Side-chain replacements in a minibinder against a PA2169 family protein

The target is a PA2169 family four-helix-bundle protein from Hyunsoonleella, possibly a single domain of it: MRHLEKNMAHLNSLLHLNYEVEEIYHEVLRHVQGESLKTFFRNAGFVRNEFNRVLRGEIENFGFEPVEYKGVGRMYKRILMKIKSMIGKEEDIELLQQVSNIEQLTIGAYNVVLQERHLPLSVCKVLIEQRDKMQKTINTIEVKEALVA

The starting minibinder has 92 residues: MARLDVSDPRERAALEALALVFRAVGEADPELARRLRRAAEKLRGARELTDEGVAEFREAMQDFYRAMGDDEPVSDQDLAEGRAALEIYFRD

In silico complex, binder last:
């Protein structure tokens, strides 16, 4: 089962990335003003938490143990610090553009995993569904950008 | 440049996640990926890390983070993490 072990390791990597993004959105939620932004980041964080609940289920379903990590990782640390410096200083749309960037980076990681050989069909379906939700967030932000331009 | 403890499963998972993102960025910008790989391989093959070799790698890493929308200066810790993640990336 060499391919399966590699595929599950990839899912653990996505789990970690999603956890980092969830923590970013929760940290932003604690600092933003206004109900619209609070609702946006609350929902975005919930969506990422749900992504990981499903991914942990897939890993366990194939007999592997999810690797749990509760710290802010190295990848999104720099993005988090940038976003925190923007709160209260930049327009809402500038902040949402950073969310679009985060979602685009995560979609890229999903696409790399989706290219792997012998990826189980159930995993492919989960990753495509999660990727589509991230794309929908990007599309929503693009509409908002067009309205303020 | 600090060494990372890759034997800790949590540190390993974080580095593998970083490697995955580097691969994703590199697929979107193959020339940048080639620059970063070349700079990283020079450090890997060197008997001694030179100031020039480290500076070249830092510049490539800076451009990589800029492509990710992050123009903050690349720290020594960022370099150590990037080097370790690229060793995972190159192995695959």
């Amino acid at each position: 089962m060499r391919h399966l072990e590699k595929n599950m390791a990839h899912l653990n990597s996505l789990l970690h990335l999603n956890y980092e993004v969830e923590e970013i959105y929760h940290e932003v939620l604690r600092h933003v003003q206004g109900e619209s932004l609070k609702t946006f980041f609350r929902n975005a964080g919930f969506v990422r938490n749900e992504f990981n609940r499903v991914l942990r289920g897939e890993i366990e379903n194939f007999g592997f143990e999810p690797v749990e990590y509760k710290g802010v990782g190295r990848m999104y640390k720099r993005i988090l610090m940038k976003i925190k410096s923007m709160i209260g200083k930049e327009e809402d749309i500038e902040l949402l553009q950073q969310v679009s960037n985060i979602e685009q980076l995560t979609i890229g990681a999903y696409n790399v995993v989706l290219q792997e050989r012998h990826l189980p069909l159930s995993v492919c379906k989960v990753l495509i569904e999660q990727r589509d939700k991230m794309q929908k967030t990007i599309n929503t932000i693009e509409v908002k950008e067009a309205l303020v331009a | 440049m600090a060494r990372l403890d890759v034997s800790d499963p949590r540190e390993r998972a974080a580095l593998e996640a970083l490697a995955l993102v580097f691969r994703a960025v590199g697929e979107a910008d193959p020339e940048l990926a080639r620059r970063l790989r070349r700079a990283a391989e020079k450090l890997r093959g060197a008997r001694e890390l030179t100031d020039e070799g480290v500076a070249e790698f830092r510049e490539a890493m800076q451009d990589f983070y800029r492509a990710m929308g992050d123009d903050e200066p690349v720290s020594d810790q960022d370099l150590a993490e990037g080097r370790a993640a690229l060793e995972i990336y190159f192995r695959d």

The target's site combines helical stretches around His16, Arg78 and Val112 with a loop running from Val67 to Met75. It offers both hydrophobic surface and positive charges, including Lys70, Arg74, Lys77, Arg78 and Lys82. The binder faces it with helices 1, 3 and 4 and the loop after helix 3.

All structures here are models, and every effect on binding is computed from them, not measured. Replacements are always in the binder, and each variant is compared with the parent sequence, the best design up to that point.

What happens with E16L, Q62E, M68Y and G69W?

Result: Computed binding goes down. Binder Met68 rests against target Met75 and Leu105 and makes a backbone hydrogen bond to target Asn101, whereas Tyr68 only grazes Leu105. Trp69 reaches target Met75 and Ile79 but gives up glycine's backbone hydrogen bond to target Lys82. Large rings may fit poorly at this end of helix 3, though neither is tested alone.

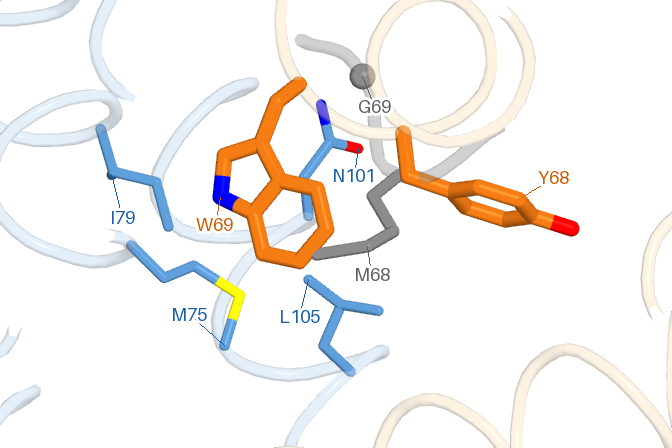
G69W and M68Y, with old side chains in gray, new ones in orange, and target Met75, Ile79, Asn101 and Leu105 in blue. Only one of the repeated predictions is pictured each time, with dashes for its possible hydrogen bonds; a bond that most other predictions lack is treated as absent in the text.

How does a variant with R10L, E11D, V74F and D78M fare?

Result: It lowers computed binding. Leu10 keeps little of arginine's contact with target Tyr69. The shorter Asp11 loses the salt bridge to target Arg74, and the neutral Met78 lies against target Arg78 without pairing with its charge. These losses plausibly outweigh a new bridge from binder Asp71 to target Lys82.

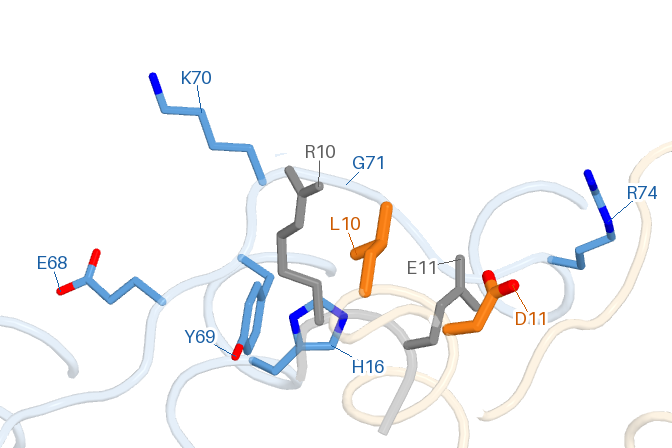
R10L and E11D, shown with target His16, Tyr69, Lys70 and Arg74.

What do P9L, D78Y and E81D do together?

Result: Computed binding falls. Tyr78 still touches target Arg78, but the salt bridge is gone, as is binder Glu72's backbone hydrogen bond to that arginine. Asp81 preserves the bridge to target Arg74, so the loss of charge at binder position 78 is the likelier cause.

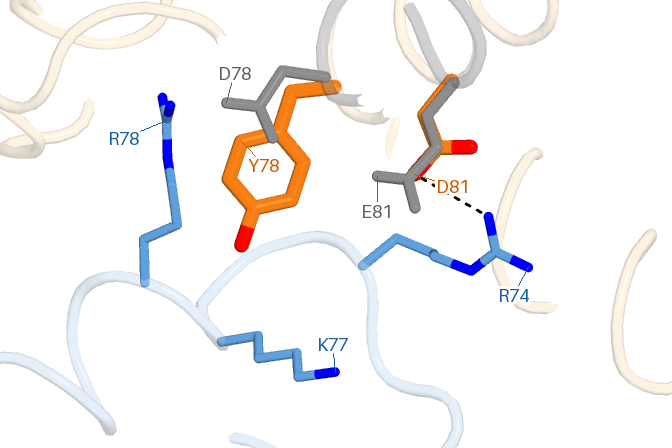
D78Y and E81D, shown with target Arg74, Lys77 and Arg78.

What is the effect of R10E, E27Q and Q77E?

Result: Computed binding goes up, and this variant becomes the parent sequence. Where Arg10 lay against target Tyr69, Glu10 meets target Lys70. Glu77 draws closer to target Arg74, and Gln27 retains the hydrogen bond to target Gln115. Acids probably suit this positively charged loop, although the gain belongs to the three replacements jointly.

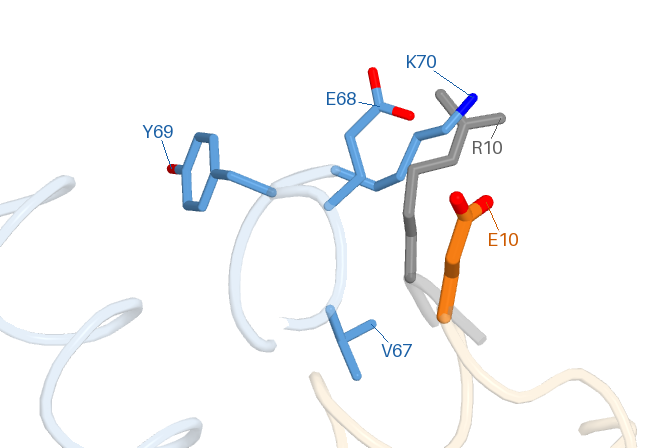
R10E, shown with target Val67, Glu68, Tyr69 and Lys70.

Do L4P, E11V and A13T make a difference?

Result: Computed binding holds about level, and the parent sequence is kept. Binder positions 4 and 11 have no lasting contact with the target before or after. Thr13 exchanges alanine's contact with target Val67 for target Asn12 and His16, apparently an even trade.

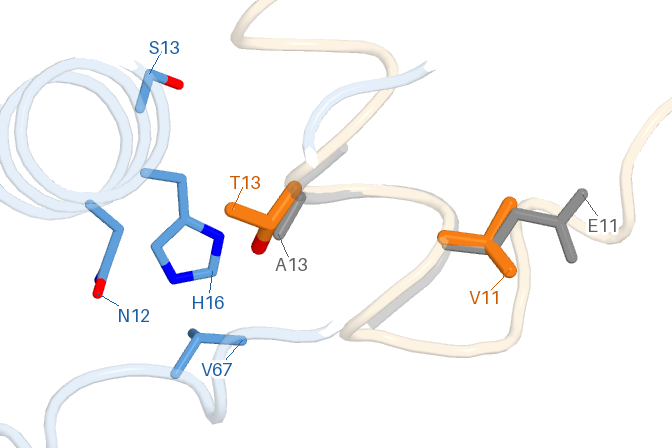
A13T and E11V, shown with target Asn12, Ser13, His16 and Val67.

What follows from L18I, F22E and Y65R?

Result: Computed binding drops sharply. All three original side chains lie against target Met75. Ile18 hardly reaches it, Glu22 leaves the interface, and Arg65 brings a positive charge close to target Arg78. Lost hydrophobic packing and charge repulsion probably both contribute.

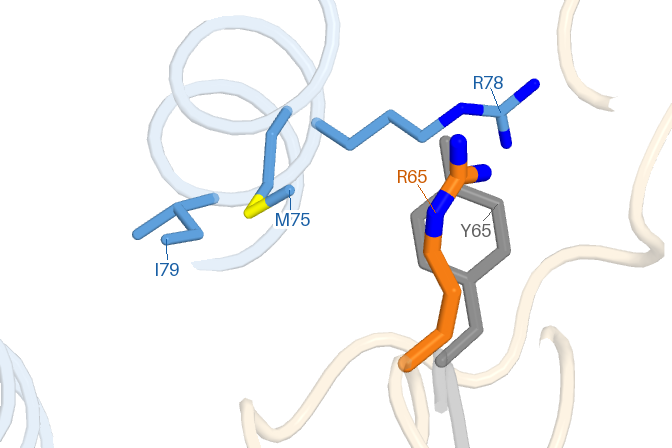
Y65R, shown with target Met75, Arg78 and Ile79.

How does the binder respond to V21A, F64H, E72A and E81R?

Result: Its computed binding goes down. Ala21 loses valine's packing with target Leu17, Tyr76 and Leu105, and His64 loses phenylalanine's with target Met75 and Ile79. Arg81 gives up glutamate's hydrogen bonds to the target backbone at Arg74 and Met75. The smaller or more polar side chains likely cover the hydrophobic surface less well, but the effects cannot be separated.

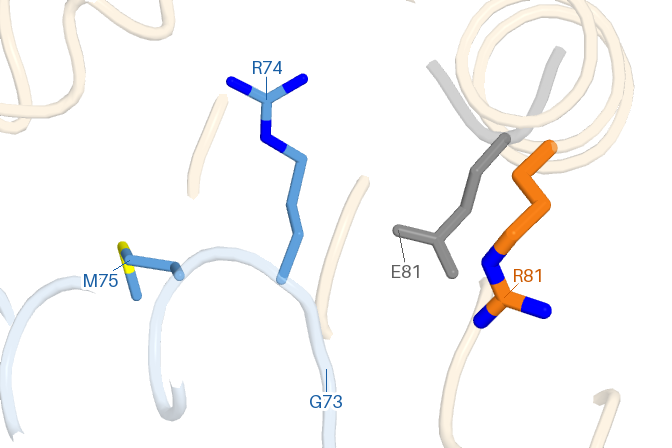
E81R, shown with target Gly73, Arg74 and Met75.

What comes of E10R, A14L, M68Y and D78S?

Result: There is a large fall in computed binding. The binder cannot be placed reliably, so its new contacts are unknown. In the parent sequence, Glu10 meets target Lys70 and Asp78 pairs with target Arg78. Removing both acids may weaken the attraction, while the bulkier Leu14 and Tyr68 may crowd the interface.

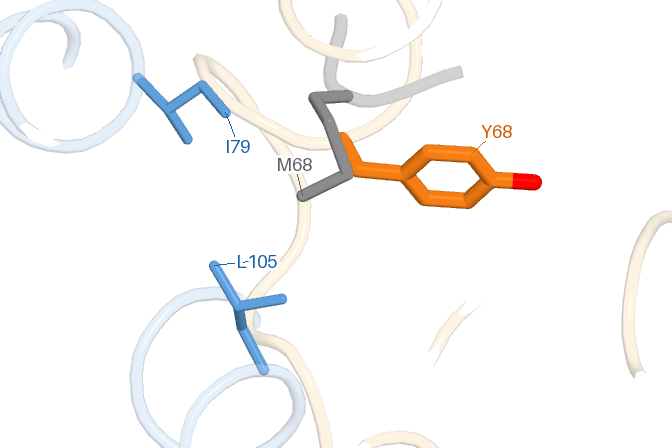
M68Y, with the variant overlaid on the parent's pose beside target Ile79 and Leu105.

What about P9M, L20I, F64Y and D78Y?

Result: Computed binding goes far down. Again no dependable bound arrangement emerges, leaving only the old contacts as clues. Leu20 sits against target Leu14, Val112 and Val113, Phe64 against target Met75 and Ile79, and Asp78 bridges to target Arg78. Different branching, an added hydroxyl or the lost charge could each do harm.

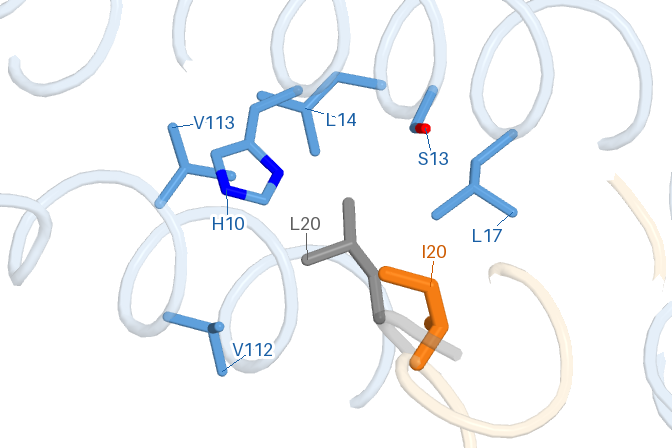
L20I, with the variant overlaid on the parent's pose beside target Leu14, Leu17, Val112 and Val113.

Which way do A13K, L20I and E81D move the design?

Result: They take computed binding down. Ile20 keeps target Val112 but trades target Leu14 and Val113 for His10 and Ala109, suggesting that branching nearer the backbone fits less well. Asp81 forms a salt bridge with target Arg74 in place of glutamate's hydrogen bonds to the target backbone. Lys13, like alanine, touches target Val67.

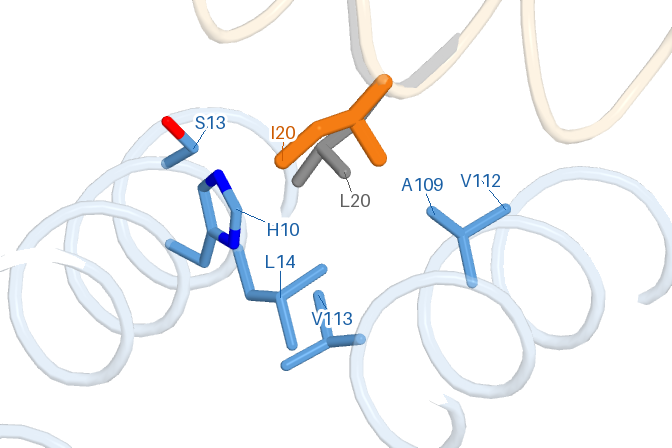
L20I, shown with target His10, Leu14, Ala109, Val112 and Val113.

How do A13T, V25Q, M68I and D70L perform?

Result: Computed binding rises, and all four enter the parent sequence. Leu70 gives up a salt bridge with target Arg78 to nestle against target Arg78, Ile79 and Lys82. The long carbon stems of arginine and lysine can serve as hydrophobic partners. Ile68 makes a backbone hydrogen bond to target Asn101, and both it and Gln25 touch target Leu105. Thr13 meets target Asn12 and His16, as it did earlier without a net gain, so the other replacements may matter more.

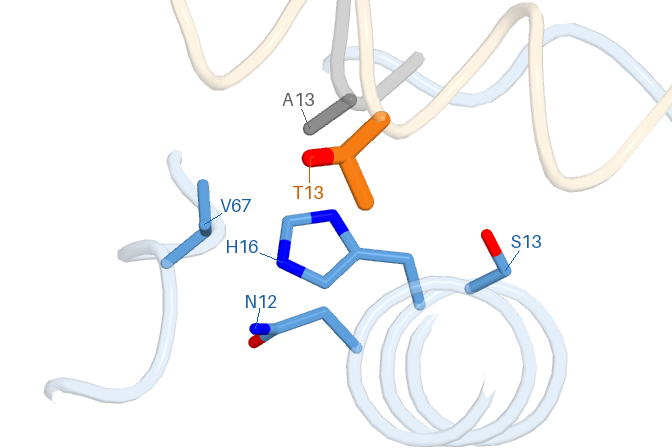
A13T, shown with target Asn12, Ser13, His16 and Val67.

What happens on introducing E10K, Y65I and G69A?

Result: Computed binding falls steeply. In the parent sequence, Glu10 now hydrogen bonds to the target backbone at Lys70, Gly71 and Val72. A carboxylate can accept bonds from backbone NH groups, which lysine's side chain cannot, and Lys10 finds no stable contact. Ile65 keeps little of tyrosine's packing with target Arg78, while Ala69 retains the backbone bond to target Lys82. The whole binder shifts, plausibly because its hold on the loop is gone.

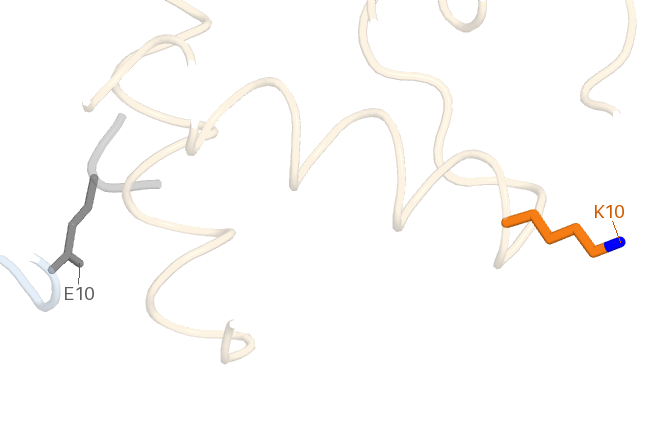
E10K, with the parent binder overlaid on the variant's pose and no target residue near enough to draw.

What do E11V, R35K and E81P bring?

Result: Computed binding goes up, making this the new parent sequence. Val11 loses a salt bridge to target Arg74 and only brushes target Val72. Pro81 loses bridges to target Arg74 and Lys77, and binder position 35 stays out of contact. The contacts do not explain the gain, but they suggest these particular bridges are dispensable.

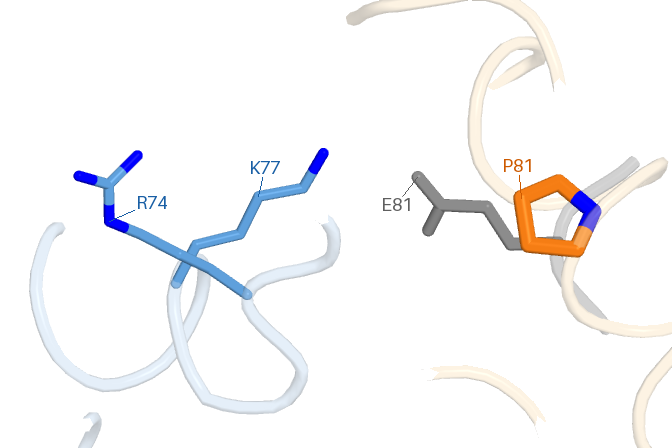
E81P, shown with target Arg74 and Lys77.

How does the combination of T13E, A17E and Q27D compare?

Result: Computed binding is lower. Ala17 fits against target Ser13, His16 and Leu17, whereas Glu17 pairs with target Arg74 instead. Glu13 leaves target Asn12 and His16 for Val67, and the shorter Asp27 loses the hydrogen bond to target Gln115. The new salt bridge apparently cannot repay the looser fit of helix 1.

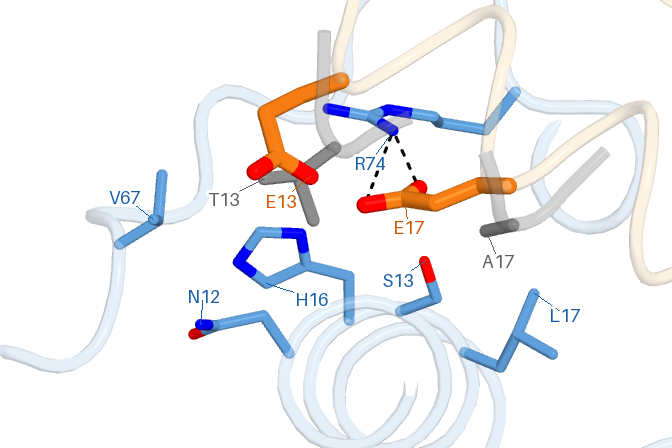
A17E and T13E, shown with target Asn12, His16, Leu17, Val67 and Arg74.

What is the outcome of E10Y, T13E, A17T and E77D?

Result: Computed binding declines. Tyr10 lies along the target loop but hydrogen bonds to its backbone only at Val72. Thr17 loses alanine's contact with target Ser13, and Asp77 trades salt bridges with target Lys77 and Arg78 for a backbone hydrogen bond to target Arg74. Glu13 gains hydrogen bonding to target Ser13, seemingly too little to compensate.

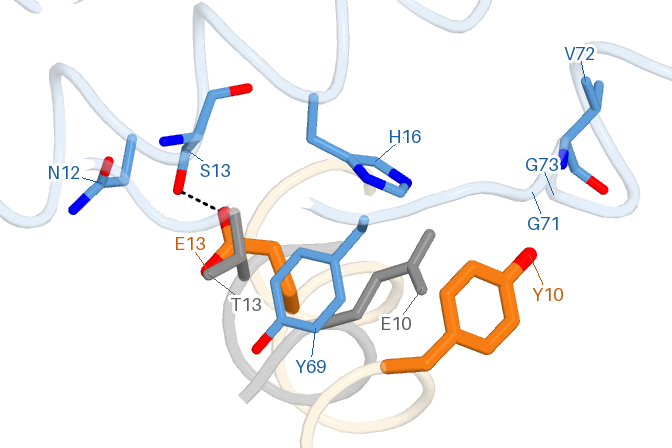
E10Y and T13E, shown with target Ser13, His16, Tyr69, Gly71 and Val72.

Where do E10R, T13E, Q27D and L70S lead?

Result: Computed binding goes down by a wide margin. Arg10 touches target Tyr69 but makes none of glutamate's bonds to the loop backbone. Glu13 leaves target Asn12 and His16, Asp27 loses target Gln115, and Ser70 hydrogen bonds to target Arg78 while losing target Ile79. Losing Glu10 is a likely contributor, since every variant that replaces it does worse.

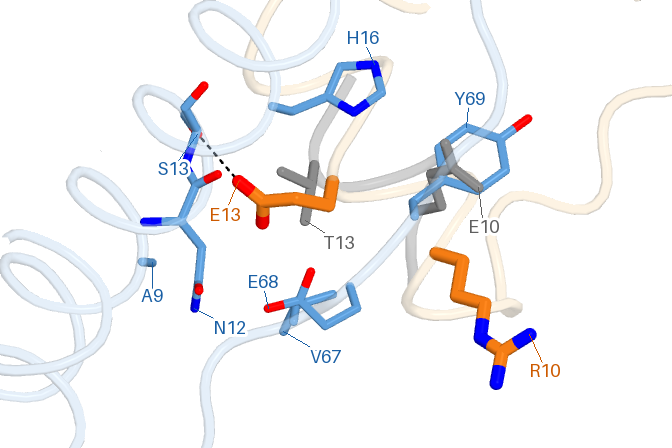
E10R and T13E, shown with target Asn12, His16, Val67 and Tyr69.

The best design carries R10E, E11V, A13T, V25Q, E27Q, R35K, M68I, D70L, Q77E and E81P. Its interface is modelled with confidence, and its computed binding is far above that of the starting design.

Its sequence is: MARLDVSDPEVRTALEALALVFRAQGQADPELARKLRRAAEKLRGARELTDEGVAEFREAMQDFYRAIGLDEPVSDEDLAPGRAALEIYFRD

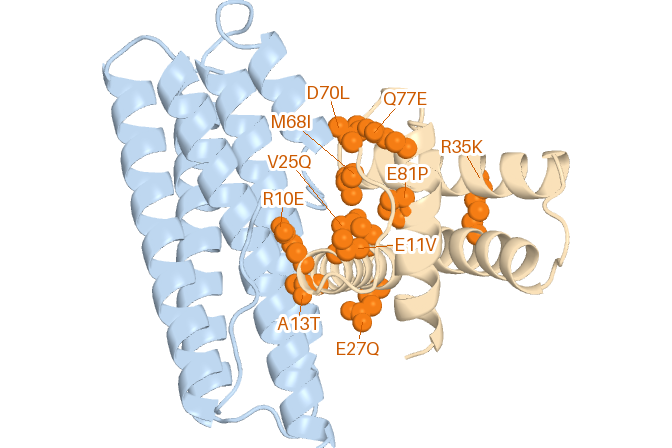
The final complex, with the target in pale blue, the binder in pale orange, and side chains that differ from the start as orange spheres.

Because replacements come in groups, preferences at single positions are inferences. On binder helix 1, the predictions favor glutamate at 10 to grip the backbone of target Lys70 to Val72, and compact Thr13, Ala14 and Ala17 against target His16. They favor hydrophobic Leu18 and Val21 at target Met75, Leu20 at target Val112 and Val113, and a side chain at 27 long enough to hydrogen bond to target Gln115, such as glutamine.

Further along the binder, they favor keeping Phe64 and Tyr65, with aliphatic Ile68 at target Leu105, Gly69 at target Lys82, and Leu70 at target Arg78 and Ile79. Glu77 and Asp78 supply the negative charge for target Lys77 and Arg78, while acids at binder positions 11 and 81 appear optional. The predictions weigh against a positive charge at binder positions 10 or 65, large rings at 68 and 69, isoleucine at 20, aspartate at 27, glutamate at 13 or 17, and loss of the acid at 78.